# Mutating a nanobody against a putative antibiotic biosynthesis monooxygenase

The target is a putative antibiotic biosynthesis monooxygenase from Microthrixaceae, or possibly one domain of it.

Target sequence: MIIISGTVSLDPSKADAFHVALEALVTATRAEEGNVSYGFYVDPLEAGTYRIFEEWADQAALDAHMGADHMAAFMGQMGDFGVTGIELHSYQASNKTKFM

Starting nanobody: EVQLVESGGGLVQPGGSLRLSCAASGFYMVFYTMSWVRQAPGKGLEWIGEIDPFGKTNYNPSLKSLVTISRDNSKNTLYLQMNSLRAEDTATYYCTAEDEIYIGDEERMDYWGQGTTVTVSS

The two are predicted to dock like this:
């Protein structure tokens, strides 16, 4: 399993338009084979900052996602939202165990 | 391991056209600023242009009418279309990748390919 975790920061005044674009990306991404979970989550202490968290079954699933049309379309729209930076890290994960 | 591999170089007649490719592996091109740079024999490096993660292109003003940069994220491949080639366009052509929008603590990446040679000769 691969975990993608990080943040994106953007102009808070663009949040409504960003959320519309996110609906398309998230809906399409959650329908991809090998996507276990996918989402953007608001930071209640920093307007315009979103936590990104993704779980992918394997490398092939993640590779297919990064080449997908809905991913490219979303990246093209991000320029309109005043994105100031992105930080993403990849983790190899095993032994996923119920915590609660 | 990161690799950038240029191809499509060769001999072309003046006035001809050529499309170069740069295949990337070990990273996802969609997140990087991808550039083309060339070096004519015995000369310094000349920046041709770039495409950023948002799909915006910027070009060297002196080359803008002659070149087009594009990419195909599904193939992780960058392209350079060159038209109306002249002898002065004879050079080794390199693709480069830079994580310009990365804001984490790790050192920013600057990757270069080995280059592909274009010769414009009658």
């Amino acid at each position: 399993m691969i975990i993608i975790s990080g943040t994106v920061s953007l102009d808070p005044s663009k949040a409504d338009a960003f959320h519309v674009a996110l609906e398309a990306l998230v809906t399409a991404t959650r329908a991809e084979e090998g996507n276990v979970s996918y989402g953007f989550y608001v930071d209640p202490l920093e307007a315009g900052t979103y936590r990104i968290f993704e779980e992918w079954a394997d490398q092939a699933a993640l590779d297919a996602h990064m080449g997908a049309d809905h991913m490219a379309a979303f990246m093209g729209q991000m320029g309109d939202f005043g994105v100031t930076g992105i930080e993403l890290h990849s983790y190899q994960a095993s032994n996923k165990t119920k915590f609660m | 391991e990161v690799q950038l591999v240029e191809s499509g170089g060769g001999l072309v007649q003046p006035g001809g056209s050529l499309r170069l490719s740069c295949a990337a592996s070990g990273f996802y091109m969609v997140f990087y600023t991808m550039s083309w740079v060339r070096q004519a024999p015995g000369k310094g490096l000349e920046w041709i242009g770039e495409i950023d993660p948002f799909g915006k292109t910027n070009y060297n003003p002196s080359l803008k009418s002659l070149v087009t940069i594009s990419r195909d994220n599904s193939k992780n491949t960058l392209y350079l279309q060159m038209n109306s080639l002249r002898a002065e366009d004879t050079a080794t052509y390199y693709c480069t990748a830079e994580d310009e929008i990365y804001i984490g603590d790790e050192e920013r990446m600057d990757y270069w390919g080995q280059g592909t040679t274009v010769t414009v000769s009658s």

The site spans a helical stretch of the target, including Gln59, Asp63, Met66, Met71, Met75 and Met78, and a strand running from Thr84 to His89. At the start, the nanobody's CDR1 and CDR2 loops meet the helical part, while CDR3 lies along the strand.

All structures and outcomes here are computed, and none has been confirmed by experiment. Each trial mutates the running best, initially the starting nanobody.

## Trial 1: Serine in place of Gly104

For serine in place of Gly104, predicted binding is far lower. This CDR3 glycine only grazes the target's Glu87, and the mutant cannot be placed with confidence. So light a contact does not explain the loss, though the loop may need glycine's backbone freedom.

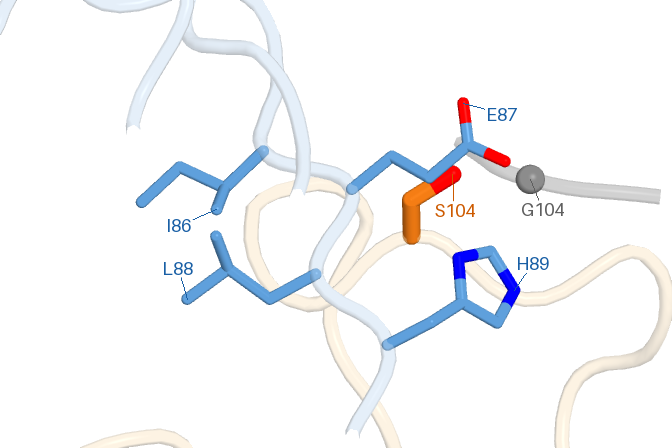
Serine (orange) in place of Gly104 (gray), laid onto the earlier pose, with target residues Ile86 to His89 in blue. These views use one predicted model apiece and draw its polar contacts as dashes; a bond that most other predictions lack is treated as absent in the text.

## Trial 2: Glutamate in place of Tyr28, lysine in place of Ile101

With glutamate in place of Tyr28 and lysine in place of Ile101, the nanobody is expected to bind far less avidly. In CDR1, Tyr28 hydrogen-bonds to the target's Gln59 and Asp63, while in CDR3, Ile101 pairs backbones with the target's Ile86. No reliable pose emerges, and either new charge could be responsible.

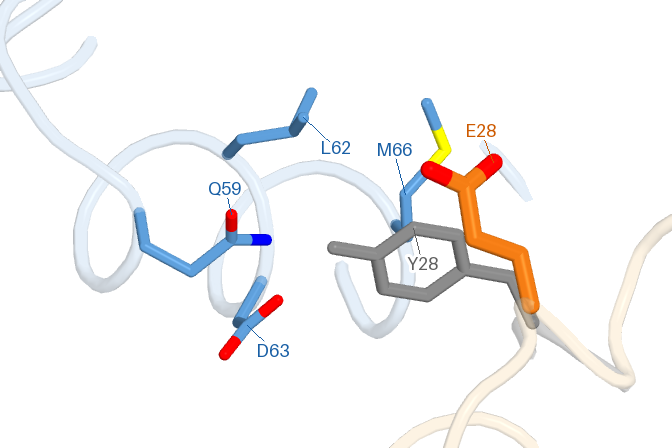
Glutamate in place of Tyr28, laid onto the earlier pose, with target Gln59, Asp63 and Met66.

## Trial 3: Leucine in place of Glu106

Once leucine is in place of Glu106, the modelled grip is much looser than that of the running best. This CDR3 glutamate hydrogen-bonds to the target's His89 but lies near the like charge of target Glu87. The mutant's placement is uncertain, which suggests the polar contact is worth more than relief from repulsion.

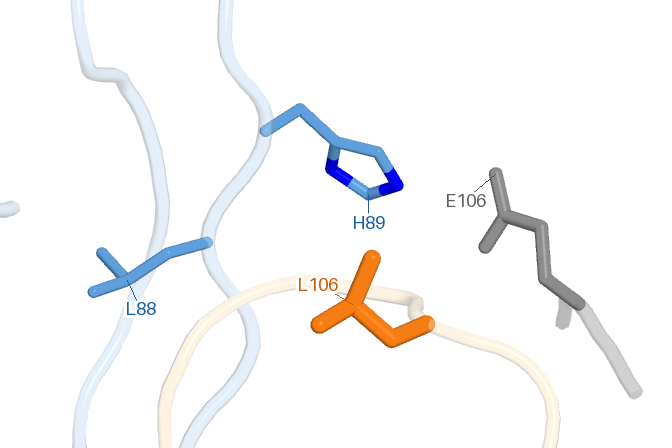
Leucine in place of Glu106, laid onto the earlier pose, with target Leu88 and His89.

## Trial 4: Glycine in place of Val30

After glycine goes in place of Val30, computed affinity is far lower. This CDR1 valine rests against the target's Met75, and without it the nanobody finds no convincing pose. Removing the side chain probably costs useful hydrophobic packing.

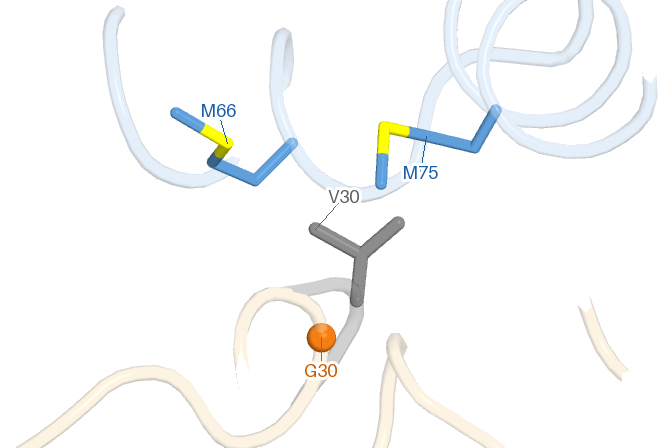
Glycine in place of Val30, with target Met66 and Met75.

## Trial 5: Methionine in place of Ile101

For methionine in place of Ile101, predicted binding holds about steady. Methionine keeps the backbone hydrogen bond and packing with the target's Ile86 and also reaches its Val83. The extra contact brings no clear gain, so the starting nanobody remains the running best.

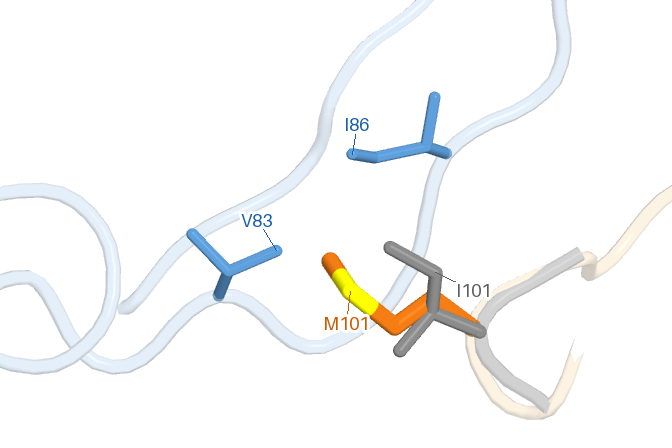
Methionine in place of Ile101, with target Val83 and Ile86.

## Trial 6: Glutamine in place of Pro53

With glutamine in place of Pro53, the nanobody is predicted to bind less avidly. This CDR2 proline only brushes the target's Met75, yet the mutant has no dependable pose. Proline's rigid ring may help shape the loop.

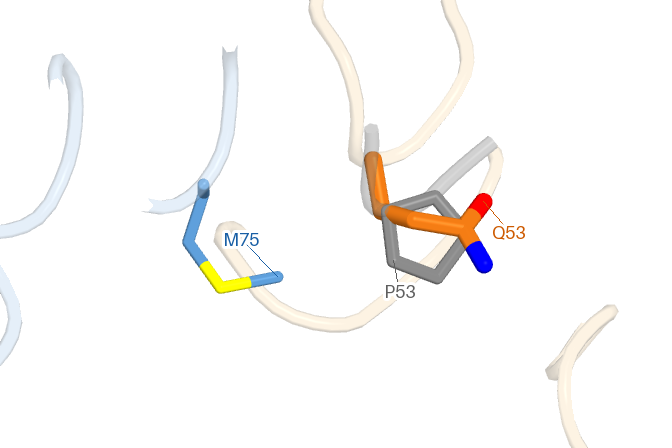
Glutamine in place of Pro53, with target Met75.

## Trial 7: Tryptophan in place of Val30

Once tryptophan is in place of Val30, the expected grip is far looser. Valine's contact with target Met75 gives way to an uncertain placement, plausibly because the double ring is too bulky to fit against the helix.

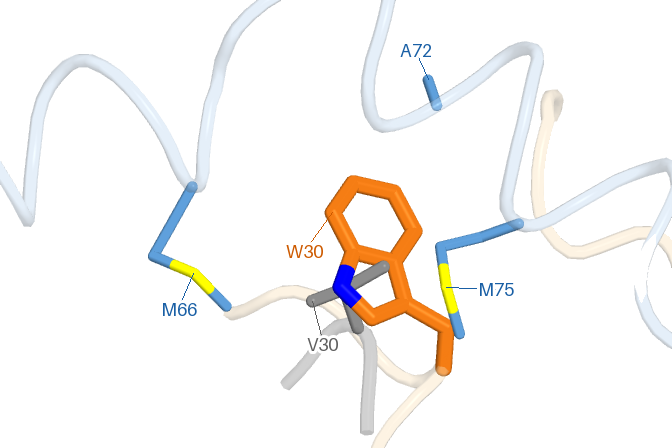
Tryptophan in place of Val30, with target Met66, Ala72 and Met75.

## Trial 8: Lysine in place of Tyr28

After lysine goes in place of Tyr28, predicted affinity falls steeply. Tyrosine combines its hydrogen bonds with packing against the target's Asp63 and Met66. Lysine could in principle pair with that aspartate, but no trustworthy pose results, suggesting that charge cannot replace the ring and hydroxyl.

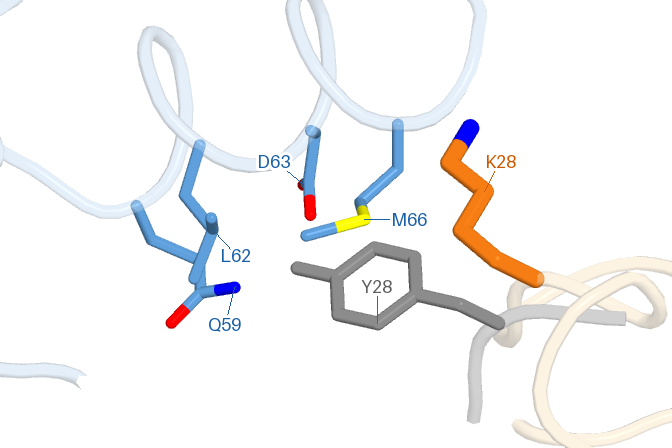
Lysine in place of Tyr28, with target Gln59, Asp63 and Met66.

## Trial 9: Isoleucine in place of Val30

For isoleucine in place of Val30, computed binding is higher. Isoleucine keeps valine's contact with the target's Met75 and adds Met71. One more carbon seems to fill space among the methionines without crowding them. This becomes the running best.

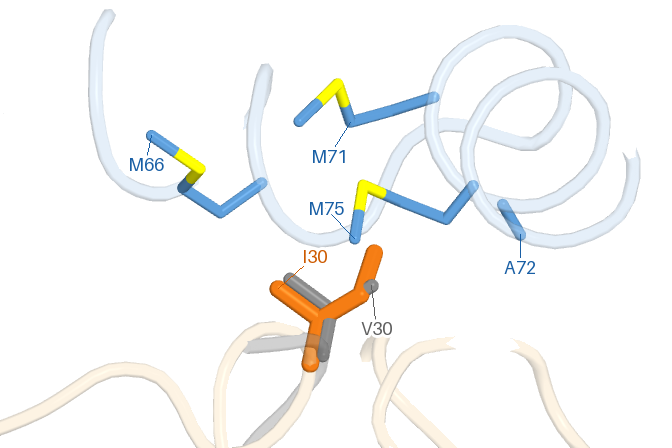
Isoleucine in place of Val30, with target Met66, Met71, Ala72 and Met75.

## Trial 10: Phenylalanine in place of Ile30

With phenylalanine in place of Ile30, the nanobody is expected to bind much less avidly. Isoleucine nestles against target Met71 and Met75, whereas the mutant cannot be positioned reliably. As with tryptophan, an aromatic ring appears too large here.

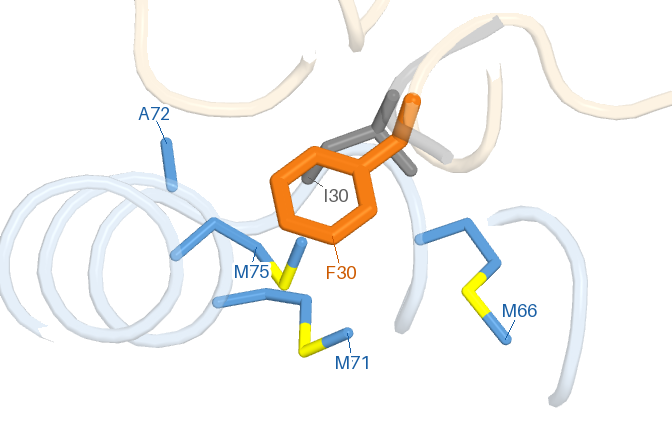
Phenylalanine in place of Ile30, laid onto the earlier pose, with target Met71 and Met75.

## Trial 11: Valine in place of Phe31

Once valine is in place of Phe31, the modelled grip loosens. This CDR1 phenylalanine presses against the target's Met66, Met71 and Met75, while valine only skims Met66 and Met75, probably because it is too short. New contacts from the binder's Ile30 to target Ala72, and from its Phe54 to target Met75, do not compensate.

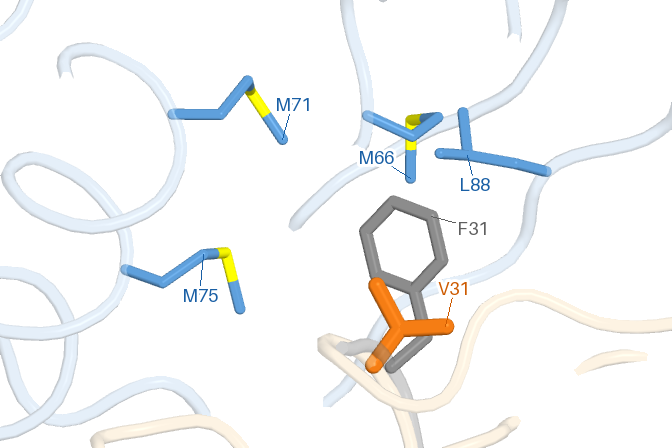
Valine in place of Phe31, with target Met66, Met71 and Met75.

## Trial 12: Leucine in place of Ile101

After leucine goes in place of Ile101, predicted affinity is higher. Both residues pack against the target's Ile86 and hydrogen-bond to its backbone, so the contacts do not explain the gain. Leu101 joins Ile30 in the running best.

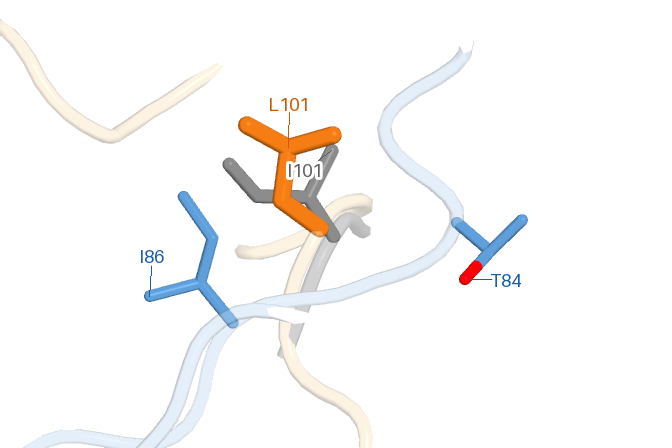
Leucine in place of Ile101, with target Thr84 and Ile86.

## Trial 13: Leucine in place of Phe54

For leucine in place of Phe54, computed binding is far lower. The CDR2 ring lies against the target's Met78 and Gly79, whereas leucine meets Ala72. The binder's Ile30 shifts from target Met75 to Met66 and Ala72, and CDR3 loses both Leu101's backbone bond to target Ile86 and Tyr102's packing against target Glu87. The ring may hold the whole nanobody in register.

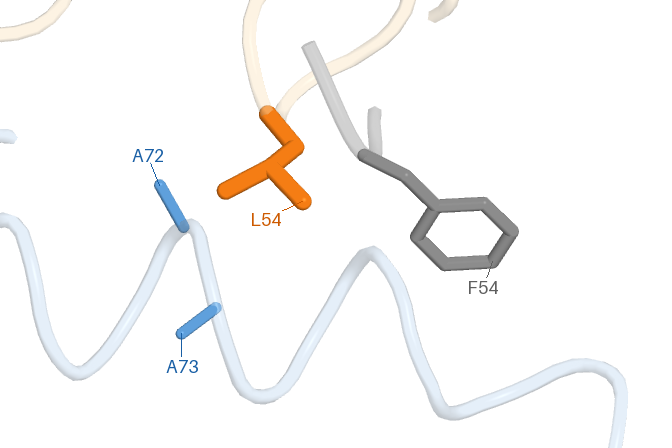
Leucine in place of Phe54, with the old binder laid onto the new pose and target Ala72 and Ala73 shown.

## Trial 14: Valine in place of both Ile30 and Phe31

With valine in place of both Ile30 and Phe31, the nanobody is predicted to bind less avidly. Its Val30 only grazes the target, and Val31 keeps just Met75 of the target methionines that phenylalanine reaches. Framework Ser74 also leaves target Gly67. Thinner packing is a likely cause, though this trial cannot divide the loss between the mutations.

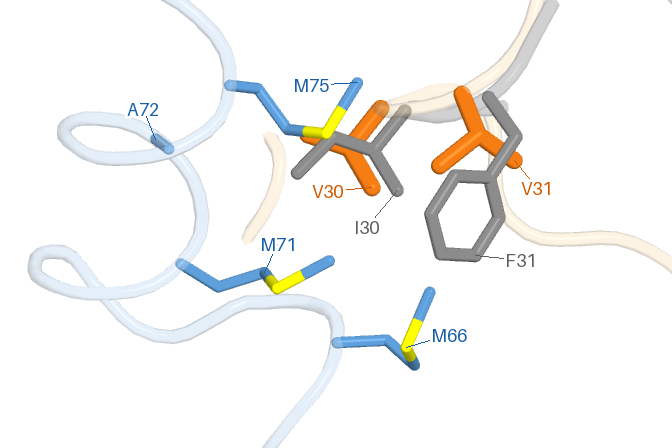
Valine in place of Ile30 and Phe31, with target Met66, Met71, Ala72 and Met75.

## Trial 15: Leucine in place of Phe31, aspartate in place of Glu107

Once leucine is in place of Phe31 and aspartate in place of Glu107, the expected grip is tighter. Leucine keeps the target's Met66 and Met75 but gives up Met71, while the binder's Ile30 gains target Ala72. Neither acid at CDR3 position 107 makes a lasting target contact. An indirect effect is still possible, so neither mutation alone gets the credit. Both enter the running best.

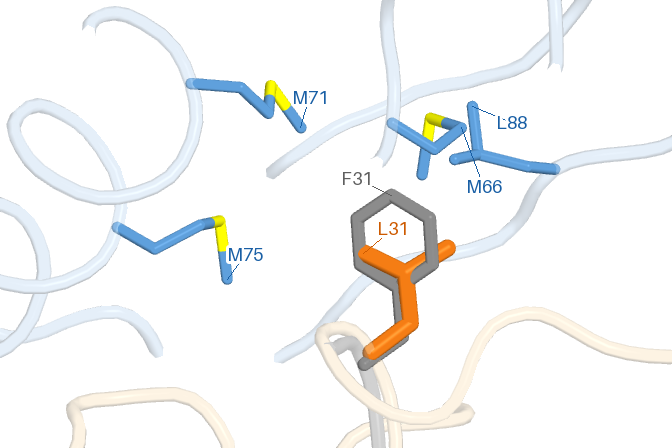
Leucine in place of Phe31, with target Met66, Met71 and Met75.

## Trial 16: Leucine in place of Phe54, valine in place of Leu101

After leucine goes in place of Phe54 and valine in place of Leu101, computed affinity is far lower. The original residues contact target Met78 and Gly79, and target Ile86, respectively, and the mutant has no credible pose. Leucine at 54 is damaging alone in trial 13, so valine's part is unknown.

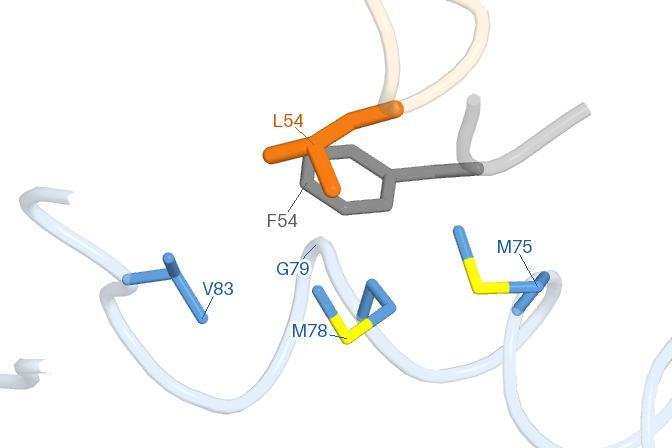
Leucine in place of Phe54, with target Met75, Met78, Gly79 and Val83.

## Trial 17: Serine in place of Tyr102

For serine in place of Tyr102, predicted binding drops sharply. This CDR3 tyrosine leans on the target's Glu87, while serine merely brushes Ile86. The binder's Glu106 also loses its hydrogen bond to target His89, so the ring may steady the loop along the strand.

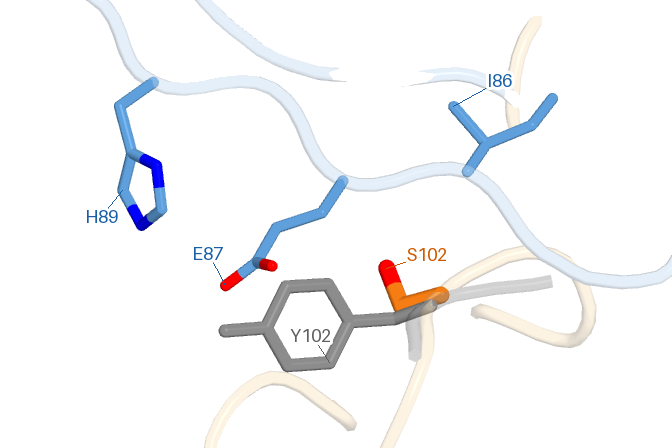
Serine in place of Tyr102, with target Ile86, Glu87 and His89.

## Trial 18: Lysine in place of Leu101

With lysine in place of Leu101, the nanobody is expected to bind far less avidly. Leucine pairs with target Ile86, but lysine holds no steady contact. The binder's Ile103 also loses its backbone bond and packing with Ile86, and its Leu31 leaves target Met75. A charge at this hydrophobic spot probably disrupts the strand pairing.

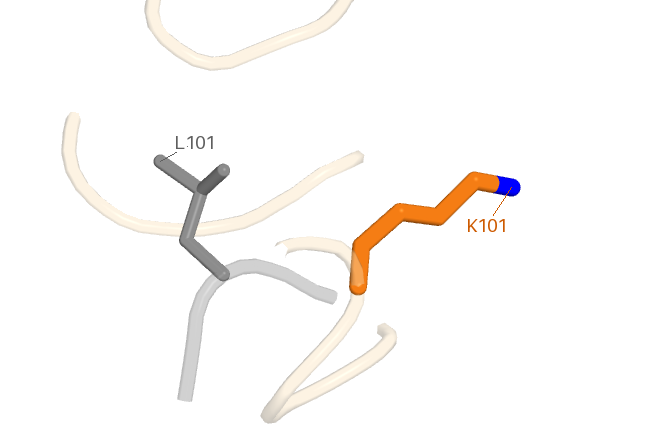
Lysine in place of Leu101, with the old binder laid onto the new pose and no target residue close enough to draw.

## The final design

The overall best comes from trial 15, with isoleucine in place of Val30, leucine in place of both Phe31 and Ile101, and aspartate in place of Glu107. It is predicted to bind far better than the starting nanobody, with moderate confidence in the modelled interface.

Final sequence: EVQLVESGGGLVQPGGSLRLSCAASGFYMILYTMSWVRQAPGKGLEWIGEIDPFGKTNYNPSLKSLVTISRDNSKNTLYLQMNSLRAEDTATYYCTAEDELYIGDEDRMDYWGQGTTVTVSS

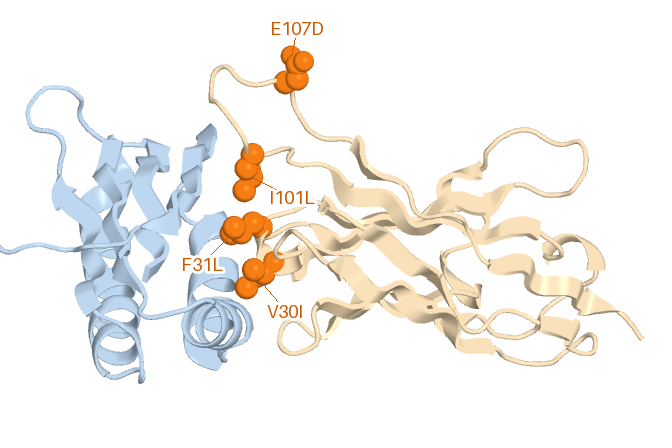
The final complex, with the target in pale blue, the binder in pale orange and the mutated side chains as orange spheres.

## What this target wants from a binder

Against the target's methionines, the predictions favor medium-sized hydrophobic side chains in CDR1. Binder position 30 does best with isoleucine and very poorly with glycine or large rings. Position 31 seems to need more reach than valine offers, supplied by phenylalanine or by leucine, which is tested only alongside Asp107.

Along the target's strand, the predictions favor backbone pairing from binder positions 101 and 103 to target Ile86. Position 101 suits a nonpolar side chain, with leucine ahead of isoleucine and methionine, and lysine is one to avoid.

The predictions also favor keeping the binder's aromatic Tyr28, Phe54 and Tyr102, and its Glu106 for the hydrogen bond to target His89. Its Pro53 and Gly104 look worth preserving too: they hardly meet the target, but may shape the loops that do.